An arginine on one of the target's helices, with a tryptophan and a phenylalanine nearby, marks the site studied here, which continues across neighbouring strands and loops. The target is a GIY-YIG domain-containing protein from Alphaproteobacteria, possibly a single domain of it, and the binder is a nanobody. All structures and binding outcomes here are computed, not measured.

Target: MSGQTAFWFKLVVPEGIDLSRPGIYQWTIEGVGTYIGQSRNLRSRLREYDNNVRKLAAGLPYRKSKPYAFRAVHRELHAAKSSGAEITVTILENCGLKELNARERFWIAARATLNGPHTAR

Starting nanobody: QVQLVESGGSLVQPGGSLRLSCAASGRTFIIIAIGWFRQAPGKEREFVAAIDPAINYTNYADSAKGRFTLSRDNTKNTVYLQMNSLKPDDTAVYYCAAERLLTVSSRLRNYDYWGQGTQVTVSS

Predicted starting complex, target first:
């Protein structure tokens, strides 16, 4: 965390995690629930979440070509942030690119309360 | 549901050591975080330390840092709180608690399940 612009959310990086690698992460939204996601590059994904929720808060488009294409999780995070909820992302593990889908399914089955097809609920 | 049983509370002298155990039943540690809280007579229950045992991520209160260490044995669904350099101010009933949101939080309100407590007394 030190040496970079602060994210609007709390970031938990367990010992041994490399943010430049693929992995599985968990959003935890106080009073709401948990969402599990995966990324081929964790650092890039964290920046995407940071940027997309800031865009939502500012009334800015997702992208010029897709101005309304924010994902359900972006909208859920924005709503929770606006309400003052505590919001944390925790990196659960690094894993290989070929294992991402299987590891995500494992953690979704174990911990998720907000996951669904492209929606937070 | 999760049931939690603390053990290991005892009377010890100042400077002594003690290890508390929190055994969880029903579910593996993949789905819960475990916190330790304590309550001295006449005081509010306060945070000591917490762990997400599945990823071995820990959070310690300032009063515990350097003296107390969390560890886990996921095959036994048990978390341990090793307490060293004990002081009279550490005298309290120690509770373990389980948090479903997995924030490894210092906040009591985040913990859904609580044990019955184990008494630790530090006295000469």
């Amino acid at each position: 965390m030190s040496g970079q612009t602060a994210f609007w959310f709390k970031l938990v990086v367990p010992e041994g995690i490399d943010l430049s690698r693929p992995g599985i992460y968990q959003w935890t939204i106080e009073g709401v629930g948990t969402y599990i996601g995966q990324s081929r590059n964790l650092r890039s994904r964290l920046r995407e979440y940071d940027n997309n929720v800031r865009k939502l808060a500012a009334g800015l488009p997702y992208r010029k070509s897709k101005p309304y294409a924010f994902r359900a999780v972006h909208r859920e995070l924005h709503a929770a942030k606006s309400s003052g909820a505590e919001i944390t992302v925790t990196i659960l593990e690094n894993c290989g690119l070929k294992e991402l889908n299987a590891r995500e399914r494992f953690w979704i089955a174990a911990r998720a309360t907000l996951n669904g097809p492209h929606t937070a609920r | 549901q999760v049931q939690l049983v603390e053990s290991g509370g005892s009377l010890v002298q100042p400077g002594g050591s003690l290890r508390l155990s929190c055994a969880a039943s029903g579910r593996t540690f993949i789905i819960i975080a475990i916190g330790w809280f304590r309550q001295a007579p006449g005081k509010e229950r306060e945070f000591v330390a917490a762990i997400d045992p599945a990823i071995n991520y820990t959070n310690y209160a300032d009063s515990a840092k350097g003296r107390f260490t969390l560890s886990r044995d996921n095959t036994k669904n048990t978390v341990y709180l090793q307490m060293n350099s004990l002081k009279p101010d550490d005298t309290a009933v120690y509770y373990c608690a389980a948090e479903r949101l997995l924030t490894v939080s210092s906040r009591l309100r985040n913990y859904d399940y609580w044990g019955q407590g184990t008494q630790v007394t530090v006295s000469s």

Numbering is sequential along each chain, with no antibody scheme applied. That arginine is the target's Arg111, which starts out in a salt bridge with the binder's Asp52. Each mutant is made from the running best and compared with it.

## Y57V

Problem: Binder Tyr57, in CDR2, rests against the target's Val12 and Pro14. Do the predictions make Y57V a priority when choosing binders to make?

Solution: Not particularly; predicted binding is about unchanged, and the starting design stays. Valine reaches the same residues, suggesting that a small hydrophobic side chain suffices. Elsewhere, binder Leu101 loses its hold on target Thr28, and binder Leu102 its packing on target Gln26.

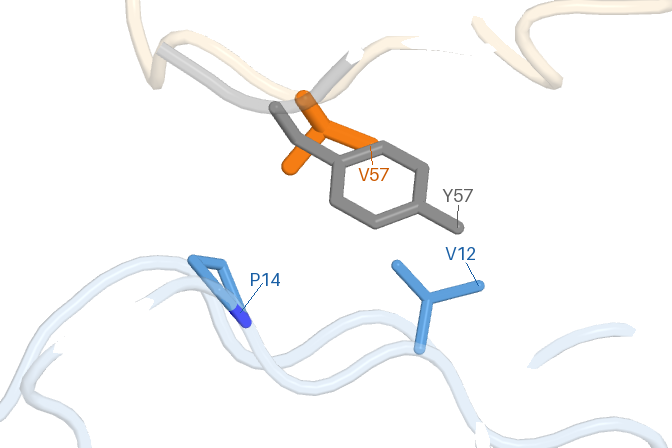
Y57V beside target Val12 and Pro14, with the old side chain gray, the new one orange and target residues blue. In every panel, a dashed line is a polar contact in that particular model; the text counts only contacts that most of the models share.

## E99N

Problem: Binder Glu99, in CDR3, has no consistent contact with the target. Assess whether E99N damages predicted binding.

Solution: It doesn't; predicted binding improves, and E99N enters the running best. Asn99 makes no lasting contact either, while the same Leu101 and Leu102 contacts disappear as with Y57V, so contacts don't explain the gain. Removing a negative charge may suit the loop's shape, or its approach to a site bearing glutamates.

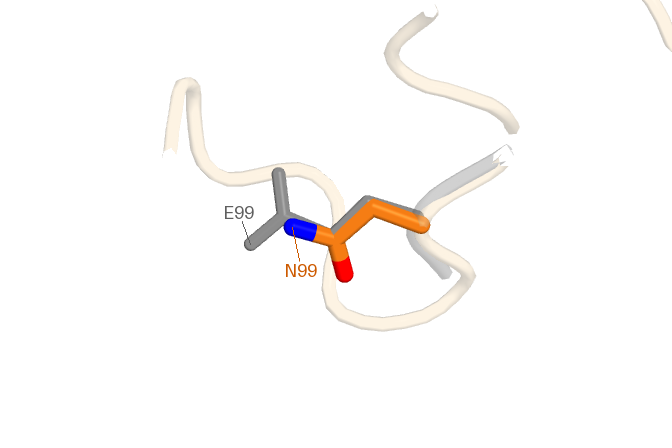
E99N, with no target residue near enough to draw.

## L102I

Problem: Binder Leu102, in CDR3, lies against target Arg111 and hydrogen-bonds through its backbone to target Gln26. Will L102I let the modelled binder engage more strongly?

Solution: No, far less strongly in the prediction, and no reliable pose emerges. Isoleucine matches leucine in size but branches next to the backbone, which may disfavor the loop shape needed here.

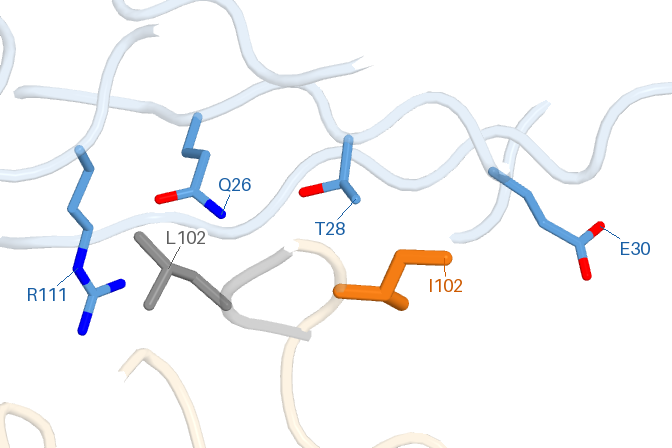
L102I overlaid on the earlier pose, with target Gln26, Thr28, Glu30 and Arg111.

## Y57F and L101T

Problem: Binder Tyr57 contacts target Val12 and Pro14, while Leu101 in CDR3 only grazes the target around Thr28 and Gly33. Is the Y57F, L101T mutant a stronger predicted binder than the running best?

Solution: No, it is predicted to be much weaker, with no dependable placement. Since position 57 tolerates valine, suspicion falls on the smaller, more polar threonine, but neither mutation is tested alone.

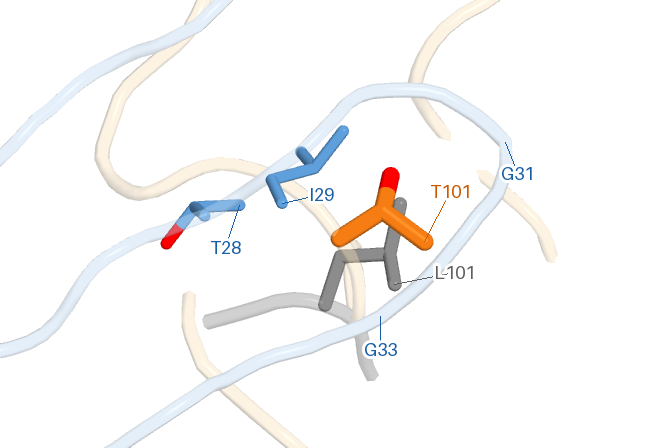
L101T with target Thr28, Ile29, Gly31 and Gly33.

## L101Y

Problem: Binder Leu101 lightly brushes the target's Gln26, Thr28, Gly31, Gly33 and Thr34. Should L101Y be prioritized?

Solution: No; predicted binding falls steeply and the pose becomes uncertain. Tyrosine's hydroxyl may lack a partner on this surface, or the loop as it stands may present it badly; there are no trustworthy contacts to decide.

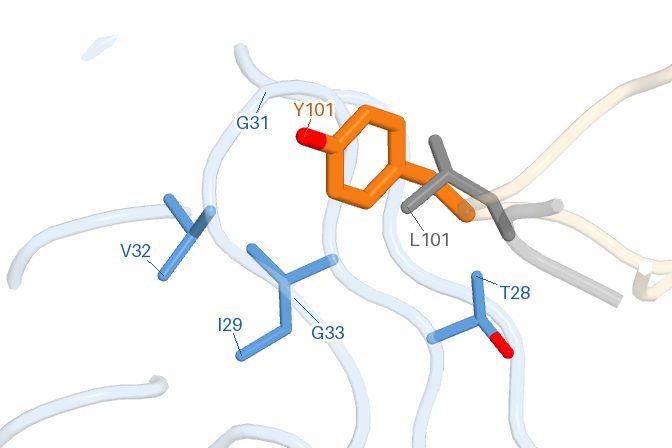
L101Y with target Thr28, Ile29, Gly31, Val32 and Gly33.

## I31L and I55N

Problem: Binder Ile31, in CDR1, touches target Ala110, and Ile55, in CDR2, touches target Leu92. Assess whether I31L with I55N harms modelled binding.

Solution: It does; predicted binding suffers badly, leaving no credible pose. A polar amide is plausibly a poor neighbour for Leu92, though the change at 31 could also contribute.

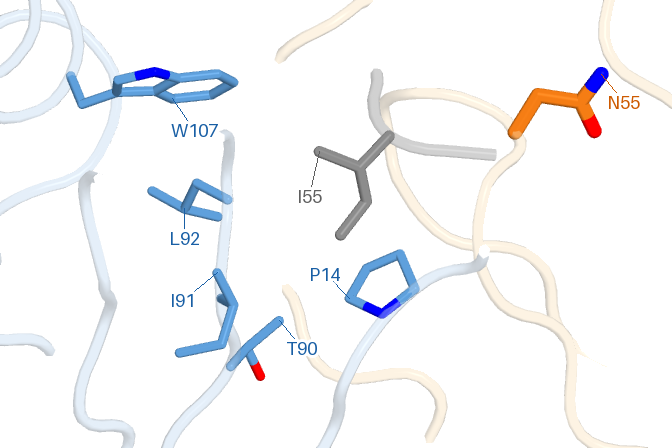
I55N overlaid on the earlier pose, with target Pro14, Thr90, Leu92 and Trp107.

## L102A

Problem: Binder Leu102 supplies a backbone hydrogen bond to target Gln26 and side-chain packing against Arg111. Will L102A give stronger predicted engagement?

Solution: No, predicted engagement is weaker, and the binder cannot be placed with confidence. Alanine probably offers Arg111 less surface without holding the loop in shape to compensate.

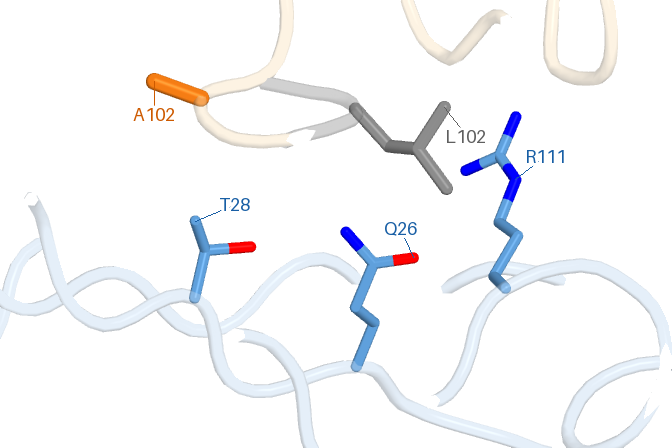
L102A overlaid on the earlier pose, with target Gln26, Thr28 and Arg111.

## R107N

Problem: Binder Arg107, in CDR3, forms salt bridges with target Glu30 and Glu86 and also leans on Glu86. Is the R107N mutant predicted to outbind the running best?

Solution: No, the two are predicted to be about equivalent, so Arg107 stays. Asn107 keeps no regular contact with the target. Salt bridges can add little when water competes for the charges, which may be the case here.

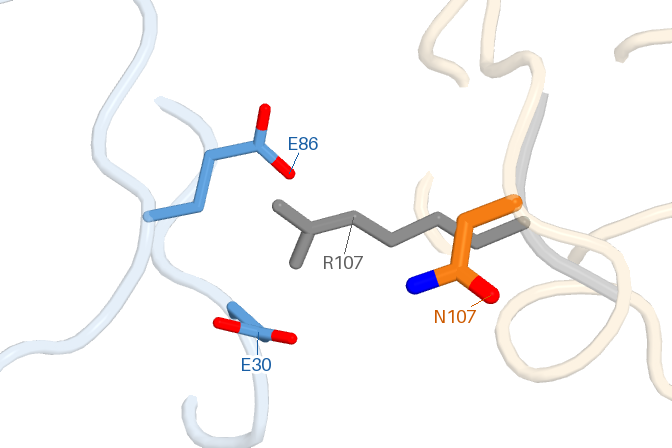
R107N with target Glu30 and Glu86.

## I30Y and I55F

Problem: Binder Ile30, in CDR1, nestles against target Phe106 and Trp107, its backbone hydrogen-bonded to Arg111; binder Ile55 meets target Leu92. Does I30Y with I55F deserve priority?

Solution: No; predicted binding drops sharply, with no convincing pose. Both mutations add an aromatic ring near the target's helix, so crowding is plausible, but their effects cannot be separated.

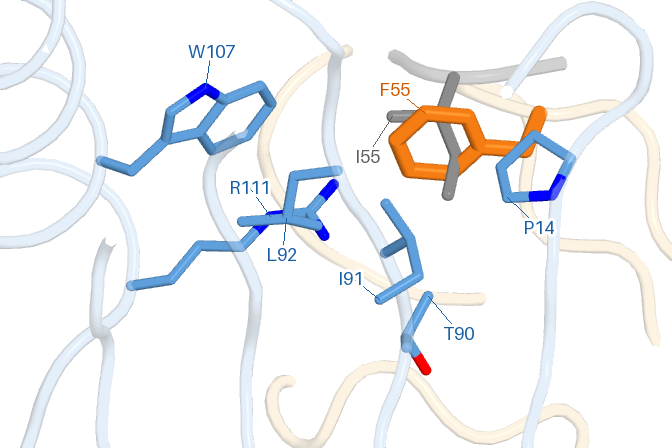
I55F with target Pro14, Thr90, Leu92, Trp107 and Arg111.

## L102P

Problem: Binder Leu102 bridges target Gln26, through its backbone, and Arg111, through its side chain. Assess whether L102P damages predicted binding.

Solution: It doesn't; predicted binding improves greatly, and L102P joins E99N in the running best. Proline keeps both interactions, and binder Leu101 now settles against target Thr28 and Gly33. Proline has no backbone NH, so its hydrogen bond must use the carbonyl. Its ring probably fixes CDR3 in a fitting shape while still covering Arg111, a combination that neither isoleucine nor alanine offers.

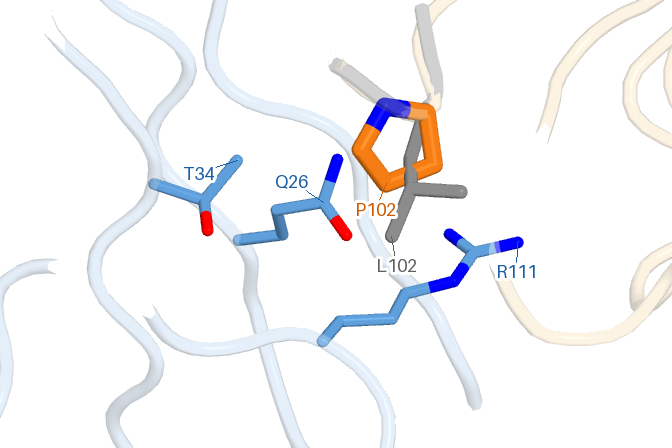
L102P with target Gln26, Thr34 and Arg111.

## D52T and I55L

Problem: In CDR2, binder Asp52 pairs with target Arg111, and Ile55 now sits against target Leu92 and Trp107. Will D52T with I55L strengthen modelled engagement?

Solution: No, predicted engagement is far weaker and the pose unreliable. Threonine cannot supply the charge that complements Arg111, a likely cost, though leucine's different branching may also spoil the fit.

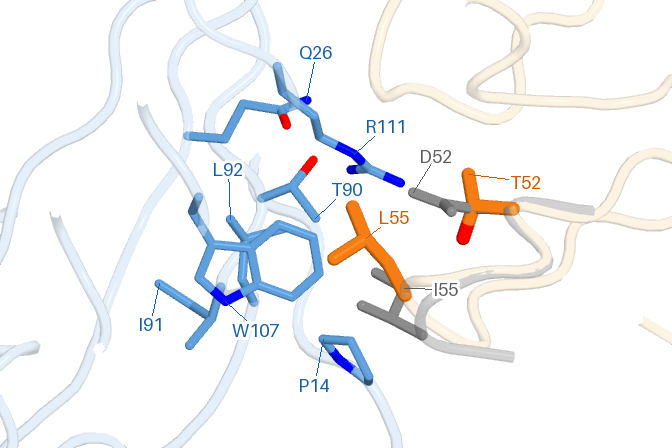
I55L and D52T overlaid on the earlier pose, with target Gln26, Leu92, Trp107 and Arg111.

## N110Y

Problem: Binder Asn110, in CDR3, just skims target Glu30 and Glu86. Is the N110Y mutant a stronger predicted binder than the running best?

Solution: No, it is predicted to be weaker. Tyrosine presses against both glutamates and hydrogen-bonds to Glu86, while binder Arg107 loses its salt bridge to Glu30. That loss costs little in R107N, so the contacts explain this poorly. The ring may keep water from the acidic groups without repaying the cost.

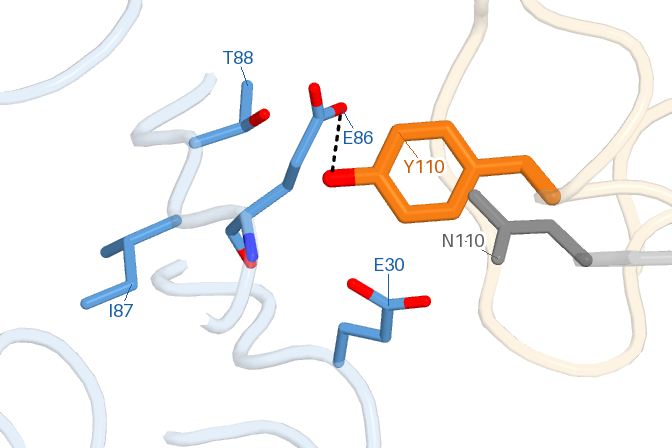
N110Y with target Glu30, Glu86, Ile87 and Thr88.

## I31N and Y57V

Problem: Binder Ile31 rests on target Ala110, and Tyr57 on target Val12 and Pro14. Should I31N with Y57V be prioritized?

Solution: Yes; predicted binding rises, and both mutations enter the running best. Val57 keeps its partners, while Asn31 only brushes Ala110 and Arg111. Binder Val104 gains contact with target Val12, and binder Ser105 a hydrogen bond to target Glu86. Binder Ala54 leaves target Trp107, and Leu101 leaves target Thr28, so the nanobody seems to reseat itself. Y57V alone is neutral in the starting design, but that different background prevents crediting I31N by itself.

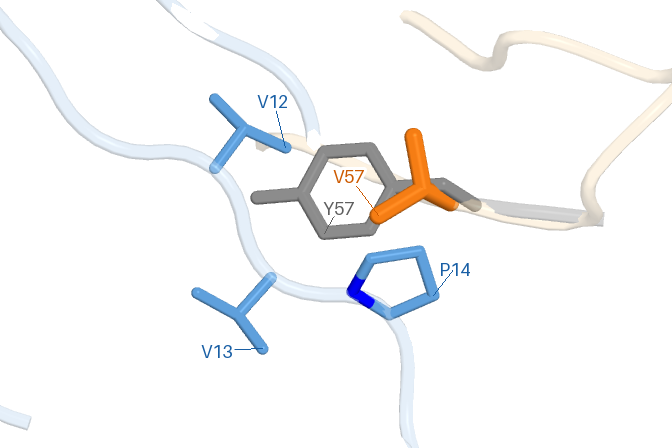
Y57V with target Val12, Val13 and Pro14.

## L101F

Problem: Binder Leu101 now lies over target Gly33. Assess whether L101F hurts predicted binding.

Solution: It doesn't; predicted binding is about stable, and Leu101 stays. Phenylalanine covers Gly33 and Thr34, while binder Val104 loses target Val12. Glycine leaves a flat surface that can accept a ring. The contrast with L101Y may reflect the absent hydroxyl or the mutations adopted since, including neighbouring Pro102.

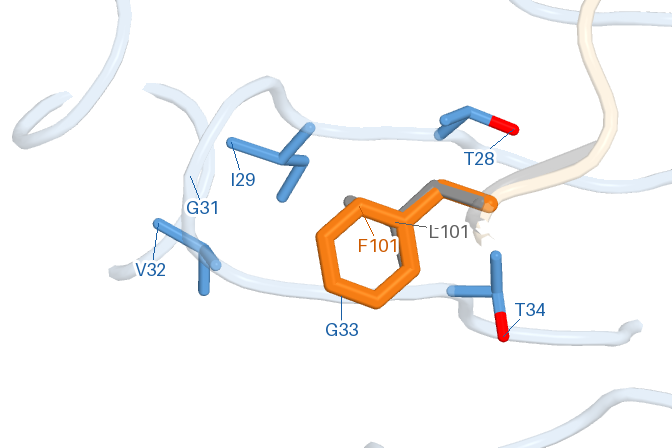
L101F with target Thr28, Gly31, Gly33 and Thr34.

## S105D and N110I

Problem: In CDR3, binder Ser105 and Asn110 both hydrogen-bond to target Glu86, and Asn110 also lies against target Glu30. Will S105D with N110I tighten modelled binding?

Solution: No, it is predicted to loosen. Asp105 has no sustained contact, Ile110 hardly reaches Glu30, and binder Val104 parts from target Val12. Aspartate should repel a glutamate, and isoleucine's side chain cannot donate a hydrogen bond, so either could be responsible.

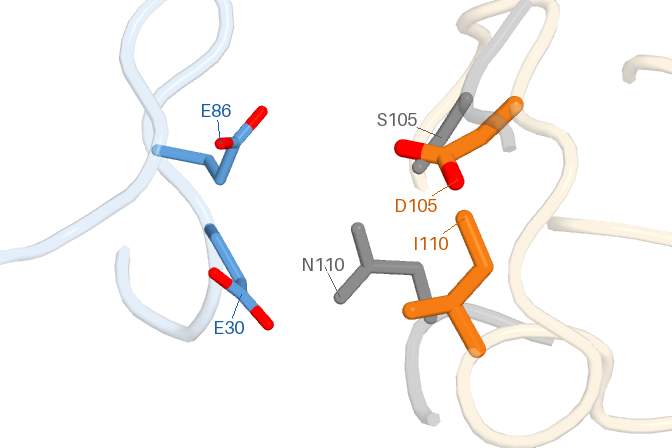
N110I and S105D with target Glu30 and Glu86.

## I30R

Problem: Binder Ile30 fits against target Phe106 and Trp107, with a backbone hydrogen bond to Arg111. Is the I30R mutant predicted to bind more strongly than the running best?

Solution: No, predicted binding is weaker. Arginine keeps the backbone bond but trades the aromatic pair for target Ala110. Binder Thr103 gains target Thr88, and Val104 loses target Val12. The likely cost is the hydrophobic cover on the rings, perhaps compounded by a positive charge near Arg111.

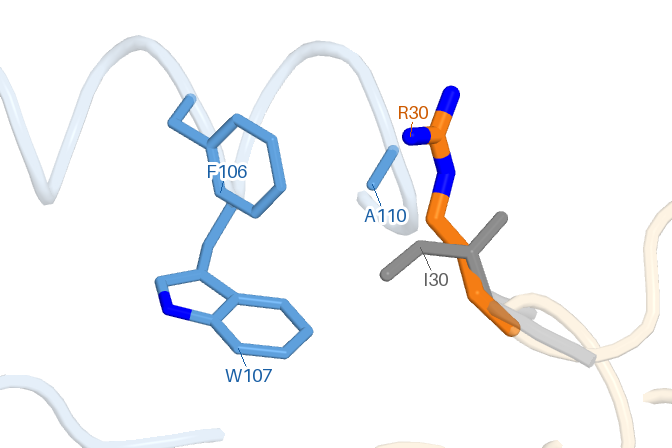
I30R with target Phe106, Trp107 and Ala110.

## P102L

Problem: Binder Pro102 hydrogen-bonds through its backbone to target Gln26 and abuts Arg111. Does P102L merit priority?

Solution: No; predicted binding falls, so proline stays. Leucine keeps both interactions, but its neighbours shift: binder Leu101 swaps packing on target Gly33 for a backbone hydrogen bond to Thr28, Val104 loses target Val12, and Ser105 loses target Glu86. This supports the inference that proline organizes the loop.

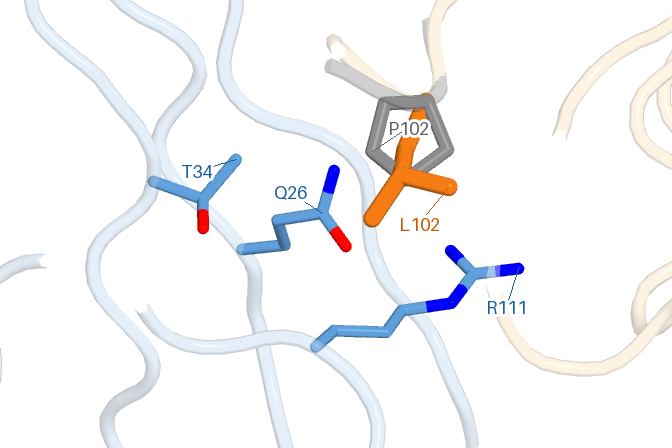
P102L with target Gln26, Thr34 and Arg111.

## What the target wants

The best design overall carries I31N, Y57V, E99N and L102P. It is predicted to bind far better than the start, with a confidently modelled interface.

Final nanobody: QVQLVESGGSLVQPGGSLRLSCAASGRTFINIAIGWFRQAPGKEREFVAAIDPAINVTNYADSAKGRFTLSRDNTKNTVYLQMNSLKPDDTAVYYCAANRLPTVSSRLRNYDYWGQGTQVTVSS

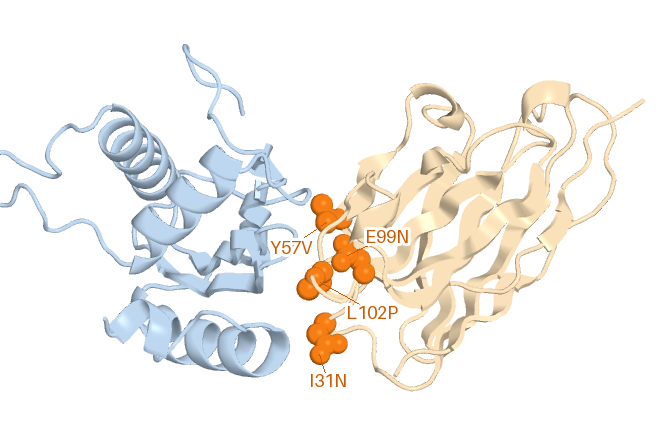
The final complex, with the target pale blue, the binder pale orange and the side chains changed from the start as orange spheres.

The predictions favor a binder that surrounds target Arg111, with a backbone hydrogen bond from position 30, a salt bridge from Asp52 and packing from Pro102, which also bonds to target Gln26. They favor compact hydrophobic side chains alongside: Ile30 on target Phe106 and Trp107, and Ile55 on target Leu92 and Trp107. The case for Asp52 and Ile55 rests on paired mutations only.

Elsewhere on the binder, valine suffices at 57, and leucine or phenylalanine serves at 101. Neutral asparagine is preferred to glutamate at 99, and asparagine suits 31 in company with Val57. Facing target Glu30 and Glu86, the predictions favor small hydrogen-bond donors, Ser105 and Asn110, while Arg107 appears replaceable.

They disfavor isoleucine or alanine at 102, where leucine also trails proline, as well as arginine at 30, tyrosine at 110 and, at least alongside Leu102, tyrosine at 101. On less direct evidence, they also discourage added aromatic bulk at 30 and 55 and an acidic side chain beside the target's glutamates.